# Editing a minibinder against a ChsH2 OB-fold protein

The target is a ChsH2 C-terminal OB-fold domain-containing protein from Bacillaceae.

Target sequence: MQAYQCRHCGYESLTTKYYCPKCRHTEFSKVNINETGDIYSYTTIHIAPPKFAEHAPYHVVLVQMTDRLRVTGYMNQDVNIGDRVRFKEFSEGAYVFEKV

Starting binder: GESKPYFFQATFERDENNDLIFFFRLEGHEAPATSFEQIKEFFKKQGALEVKIKPKRDKNGNETKLTITVRWSPDLPPTILDIHIPPKRKHHQ

The two are predicted to dock like this:
Amino acid sequence: MQAYQCRHCGYESLTTKYYCPKCRHTEFSKVNINETGDIYSYTTIHIAPPKFAEHAPYHVVLVQMTDRLRVTGYMNQDVNIGDRVRFKEFSEGAYVFEKV
Amino acid sequence: GESKPYFFQATFERDENNDLIFFFRLEGHEAPATSFEQIKEFFKKQGALEVKIKPKRDKNGNETKLTITVRWSPDLPPTILDIHIPPKRKHHQ
Repeated sequence: MQAYQCRHCGYESLTTKYYCPKCRHTEFSKVNINETGDIYSYTTIHIAPPKFAEHAPYHVVLVQMTDRLRVTGYMNQDVNIGDRVRFKEFSEGAYVFEKV
Repeated sequence: GESKPYFFQATFERDENNDLIFFFRLEGHEAPATSFEQIKEFFKKQGALEVKIKPKRDKNGNETKLTITVRWSPDLPPTILDIHIPPKRKHHQ
């Protein structure tokens, strides 16, 4: 999968930025990153707010993709901190992950 | 175009001092929170009637989980979530 890396400080993002949020330089390179990462943290939504009630239960995951990049994502599978996961798809504005 | 999160999102990170920063995103509203009071304020601004926060701690007193219950209405089930917190880094400075 592709990410954008600031040429000045090495900040990484899955989305384009005009300014690097770390150093405020504007030059980025496209880099290829592994589609796998480790669960850094997660939140289990047992009962969602009423508008999203039919989507629960689910997990919001924060995945350590590289040393410089954590990605917020979505999982339906049970998870623990440190579990190995991989990017599956983009769905309705969310990065969906699955267990390796 | 304008996109809203597909799901309600709640995460956290640790800052450079190992202190917890919580992040919530609901219907285009997002804010960091660095205290239980700020967490409650986020949900109350979204219309919550009551917010309960129950921490779980390990033997060293470090939080390992926060259970947050948000009551939106007397007639609906409350929102219930568990934030799972990794242990502090051993050599963080």

Every structure and binding effect we follow here is computed; nothing has been measured.

## The strands along target residues 40 to 47

We begin with Phe7Gln, in the binder's opening loop, and Asp82Tyr, in its sixth strand. Predicted binding is unchanged. Phe7 rests against target His55, Tyr58 and Tyr74, whereas glutamine meets only Phe52. Tyr82 keeps the backbone hydrogen bond to target Thr44 and trades a bond to His46 for packing, which may compensate. The starting binder remains our parent sequence, replaced only when a design improves on it.

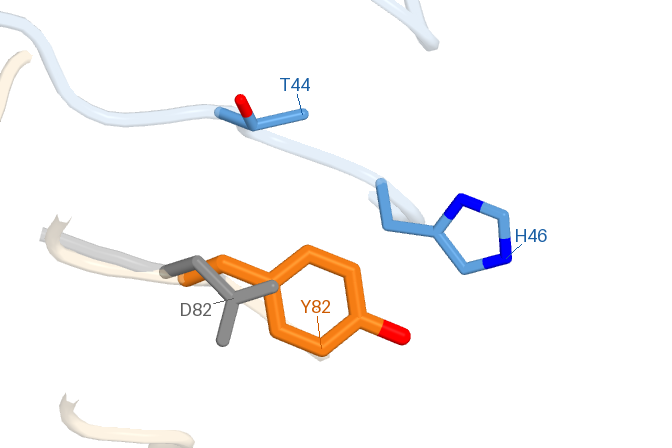
Asp82Tyr beside target Thr44 and His46, with the old side chain gray, the new one orange and target residues blue. These views use one predicted model apiece and draw its polar contacts as dashes; the text goes by what most predictions agree on, which may be fewer bonds.

Next, Ala10Pro in the first strand and Glu27His in a loop leave the prediction level. Proline preserves the backbone bond to target Thr43 and nestles against Thr43 and Ile45. Histidine gives up the salt bridge to target Lys51, so the effects may cancel, or both may be small.

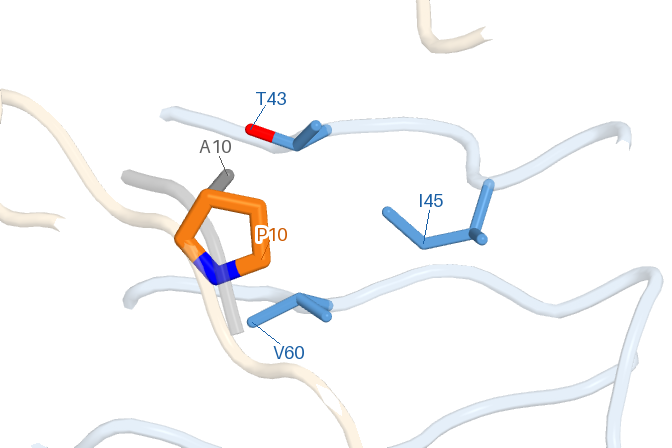
Ala10Pro with target Thr43, Ile45 and Val60.

Pro5Ala with Phe12His brings a predicted gain. In the opening loop, Ala5 only grazes target Glu92. On the first strand, Phe12 simply leans on target Ser41, while His12 adds a backbone bond there and reaches Tyr42. A better-seated strand is a plausible cause, though we cannot separate the edits. Both enter the parent sequence.

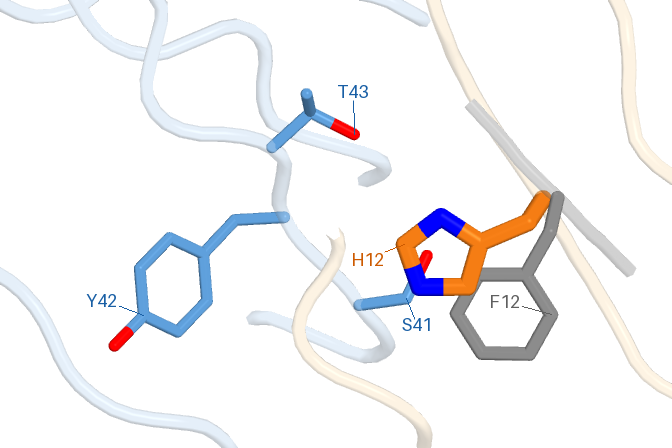
Phe12His with target Ser41, Tyr42 and Thr43.

Phe8Asn and His84Ser produce a large predicted loss. From the opening loop, Phe8 covers target Ile45 and Pro49 and makes a backbone bond to Tyr58; small, polar asparagine does neither. Ser84, on the sixth strand, retains histidine's contacts with target Tyr42, so suspicion falls on the uncovered hydrophobic patch.

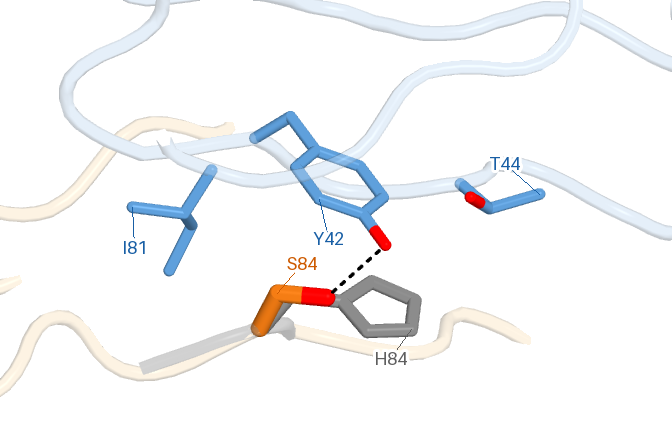
His84Ser with target Tyr42, Thr44 and Ile81.

With Glu27Leu and His84Leu, the predicted loss is also large. Leucine's side chain can reproduce neither Glu27's salt bridge to target Lys51 nor His84's hydrogen bond to target Tyr42. This binder cannot be placed reliably, however, so we have no new contacts to explain the result.

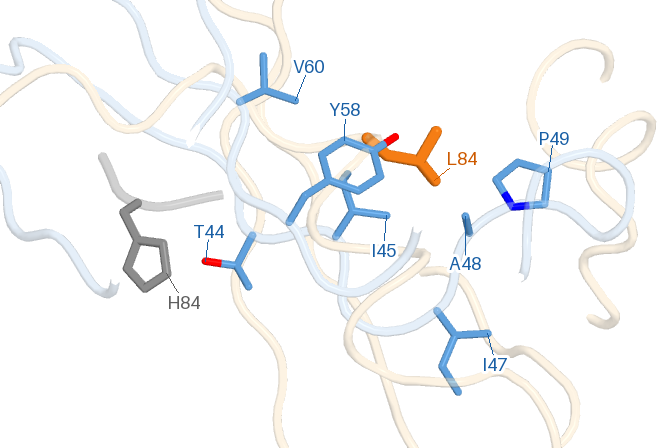
The His84Leu variant laid onto the parent's pose, with target residues including Thr44, Ile45 and Tyr58.

## The loops and their neighboring strands

Tyr6Asp and Glu27Gly, both in loops, make no real difference to the prediction. Tyr6 has little to lose, merely brushing target Glu92, and both new residues just skim target Phe52. The salt bridge to target Lys51 disappears again, which suggests it is dispensable and points toward position 84 in the previous design.

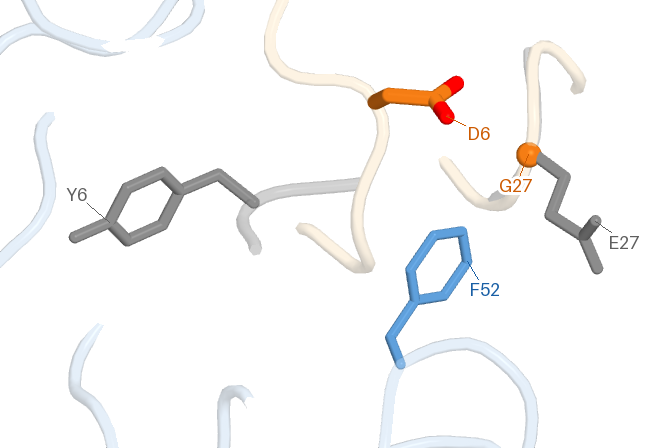
Tyr6Asp and Glu27Gly near target Phe52, with the old binder laid onto the new pose.

Now take Trp72Met and Asp82Leu: a predicted loss. The binder's loop residue Trp72 lies against target Pro49 and Pro50, a favorable pairing of aromatic and proline rings, and methionine finds no lasting contact. Leu82 keeps its backbone bond to target Thr44 but loses His46, which tyrosine still reached. Either edit could contribute.

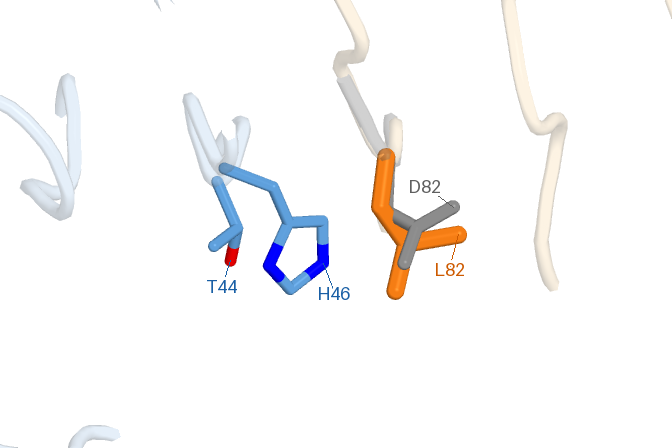
Asp82Leu with target Thr44 and His46.

Predicted binding holds steady with Tyr6Phe and His84Asn. Phe6 stays clear of the target. Asn84 loses the side-chain hydrogen bond to target Tyr42 while keeping the backbone pairing and packing, so that extra bond seems optional when a compact polar residue sits here.

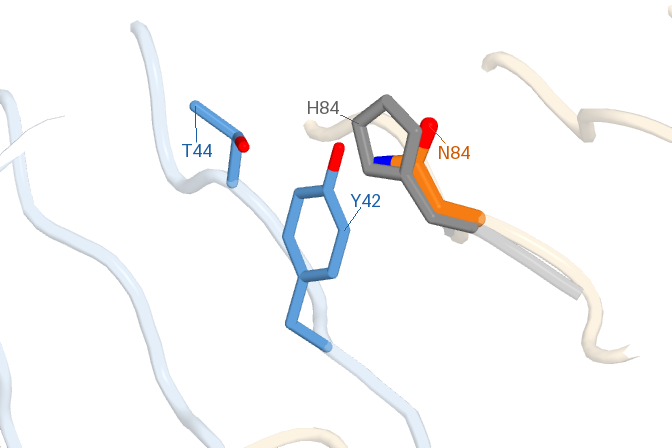
His84Asn with target Tyr42 and Thr44.

Phe8Ile and Arg14Glu also come out even. Isoleucine maintains the contacts with target Ile45, Pro49 and Tyr58, suggesting that this patch needs no aromatic ring. On the first strand, Glu14 gains a salt bridge to target Arg70, perhaps offset as binder His12 loses its bond to target Ser41.

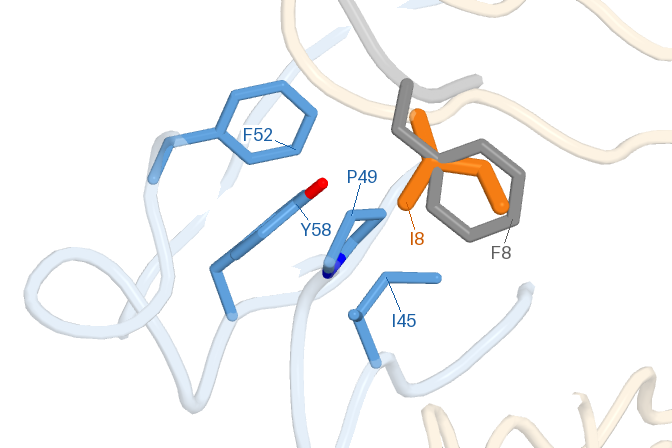
Phe8Ile with target Ile45, Pro49, Phe52 and Tyr58.

For Lys4Glu with Tyr6Pro, we see neither a predicted gain nor a loss. Lys4 has no stable partner in this parent, and glutamate only brushes target Glu92 and Gly93. Pro6 settles closer against Glu92, apparently to little effect.

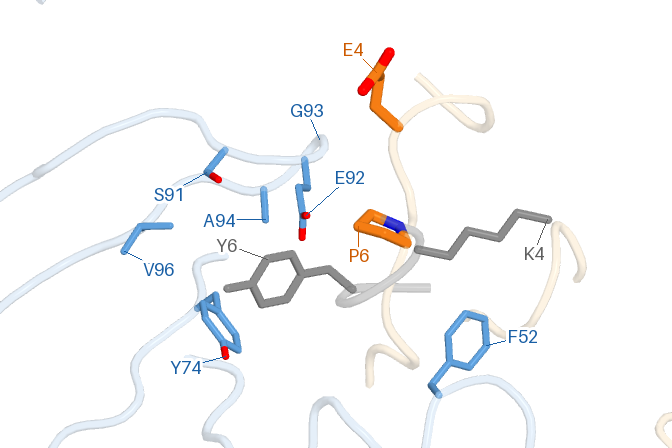
Tyr6Pro and Lys4Glu near target Tyr74, Glu92 and Gly93.

A predicted loss follows from Phe8Trp and His84Tyr. Trp8 retains phenylalanine's contacts, and Tyr84 drops only the bond to target Tyr42 that asparagine also lacked. However, binder residues 12 to 14 lose contacts with target Tyr40 and Tyr42. The larger rings may shift the first strand, though we cannot say which is responsible.

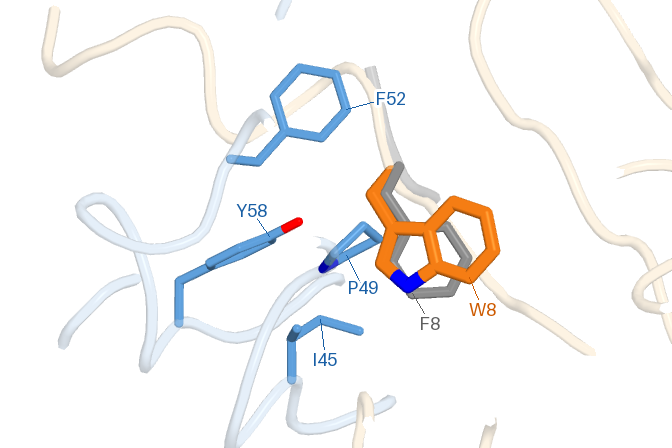
Phe8Trp with target Ile45, Pro49, Phe52 and Tyr58.

## Around the target's proline loop

Lys4Gln with Trp72Met gives a predicted loss. Gln4 skims target Glu92 and Gly93, as glutamate did harmlessly. Met72 again leaves target Pro49 and Pro50, and binder Thr79 loses its hydrogen bond to the backbone of target Ala48. The missing tryptophan is the likelier cause.

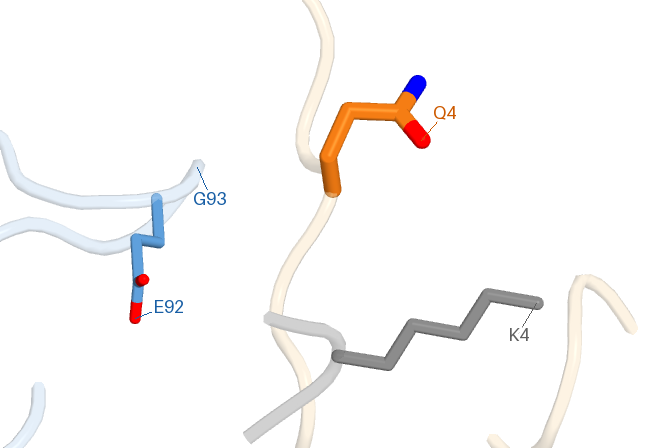
Lys4Gln near target Glu92 and Gly93, with the old binder laid onto the new pose.

Combine Ala10Leu with Trp72Arg, and the predicted loss is large. Leu10 loses alanine's backbone bond and packing at target Thr43, perhaps because it is too bulky where alanine and proline fit. Arg72 leaves the target prolines, and binder Leu26 and Leu76 lose their hold on them too. Two regions appear weakened at once.

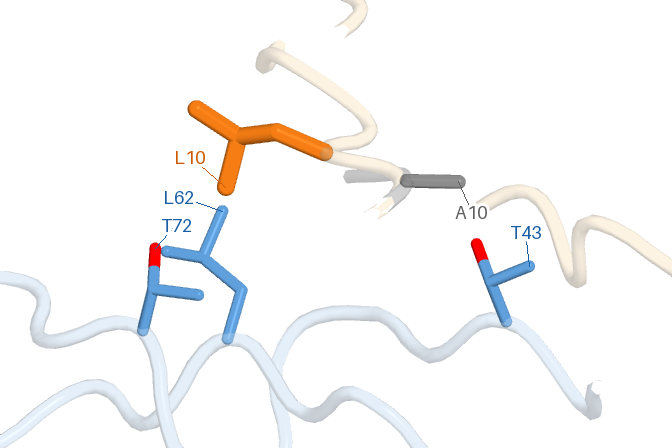
Ala10Leu with target Thr43, Leu62 and Thr72.

Ile83Met and His84Leu, neighbors on the sixth strand, incur a large predicted loss. In the parent, Ile83 lightly meets target Tyr42 and Thr43, while His84 pairs with Tyr42. The new complex is too uncertain to interpret. Both designs containing Leu84 behave this way, which implicates that edit without isolating it.

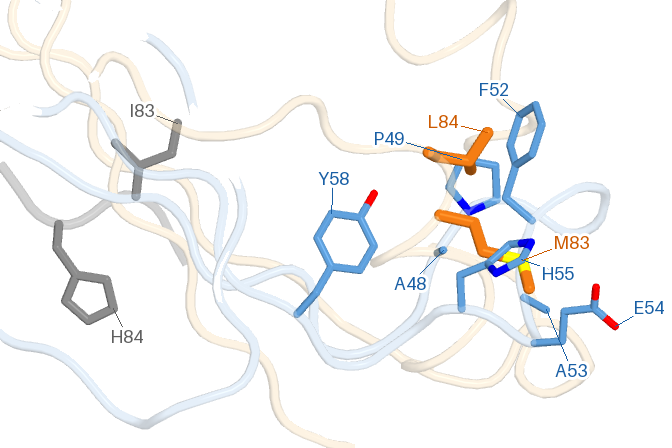
The Ile83Met and His84Leu variant laid onto the parent's pose, with target residues including Pro49, Phe52 and Tyr58.

On the same strand, Thr79Ile and Ile83Leu leave predicted binding where it was. Ile79 cannot make threonine's hydrogen bond to target Ala48 but lies along Ile47, Ala48 and Pro49, and Leu83 sits against target Thr43. Notice that binder Trp72 and Leu76 lose their proline contacts here without a net penalty; the new hydrophobic packing may substitute.

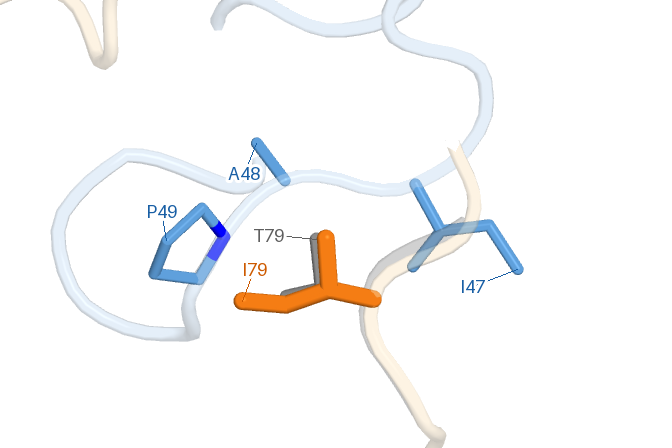
Thr79Ile with target Ile47, Ala48 and Pro49.

Arg14Met and Trp72Asp lead to a predicted loss. Met14 gives up the backbone bond to target Tyr40, and short, charged Asp72 leaves target Pro49 and Pro50. Both may matter, but methionine, arginine and aspartate at position 72 have now all accompanied losses.

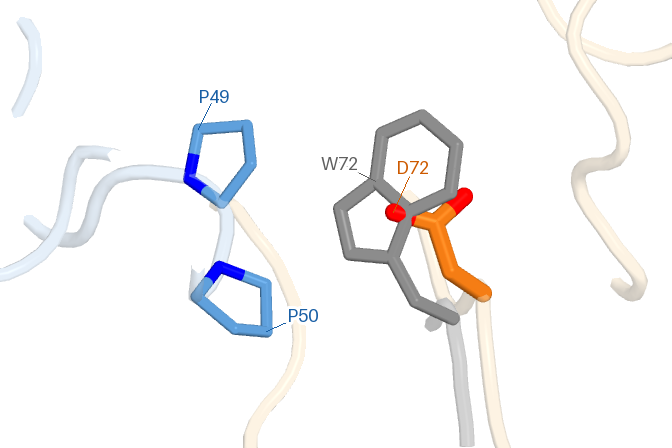
Trp72Asp with target Pro49 and Pro50.

## The binder's opening loop and first strand

Phe8Leu and His12Val yield a predicted gain. Leu8 preserves the contacts with target Ile45, Pro49 and Tyr58. Valine, well suited to strands, keeps the backbone bond to target Ser41 with less packing. Those contacts alone do not explain the gain, but binder Lys4 now meets target Tyr74 and forms a backbone bond and salt bridge with Glu92, so the loop may sit better. Both edits join the parent sequence.

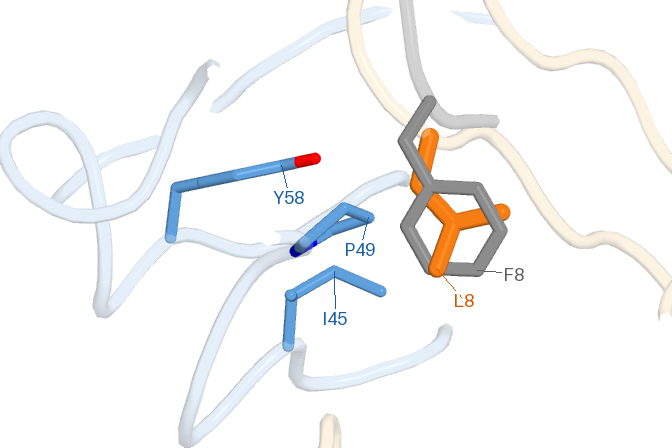
Phe8Leu with target Ile45, Pro49 and Tyr58.

Ser3Gln and Gln9Glu are predicted to be neutral. In the loop, Gln3 loses serine's hydrogen bond to the backbone of target Glu92; on the strand, Glu9 leaves target Tyr74. Binder Lys4's salt bridge goes too, so that bridge is unlikely to explain the previous gain by itself. The parent sequence stays.

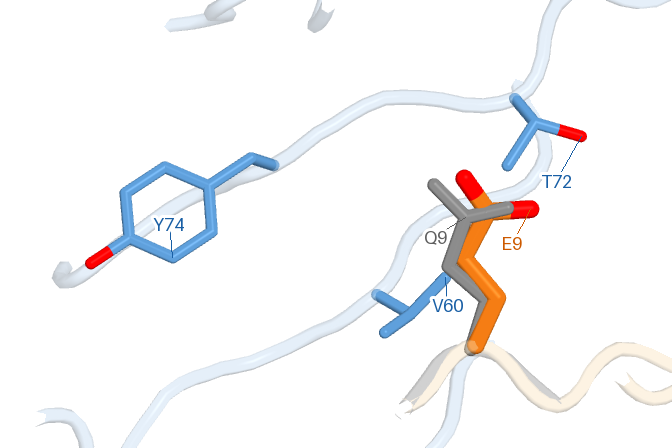
Gln9Glu with target Val60, Thr72 and Tyr74.

## The whole interface

The best design carries Pro5Ala, Phe8Leu and Phe12Val relative to the start, together a large predicted gain.

Final binder: GESKAYFLQATVERDENNDLIFFFRLEGHEAPATSFEQIKEFFKKQGALEVKIKPKRDKNGNETKLTITVRWSPDLPPTILDIHIPPKRKHHQ

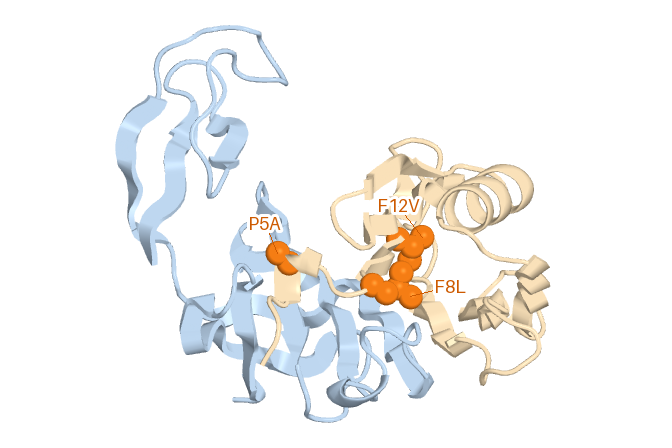
The final complex, with the target pale blue, the binder pale orange and side chains that differ from the start as orange spheres.

So what does this target want? The predictions favor backbone hydrogen bonds along target residues 40 to 47, supplied by binder positions 10, 12 and 14 on one strand and 80, 82 and 84 on another. They favor a small residue at 10, valine or histidine at 12, and histidine or a compact polar residue such as asparagine at 84.

They also favor a medium-sized hydrophobic side chain at binder position 8, covering target Ile45 and Pro49, and tryptophan at binder position 72, beside the two target prolines. Binder position 6 is permissive, and the salt bridges from positions 4 and 27 appear optional.

Because the edits come in pairs, each preference is an inference. With that caution, the predictions argue against asparagine or tryptophan at binder position 8, leucine at 10, leucine or tyrosine at 84, and giving up Trp72.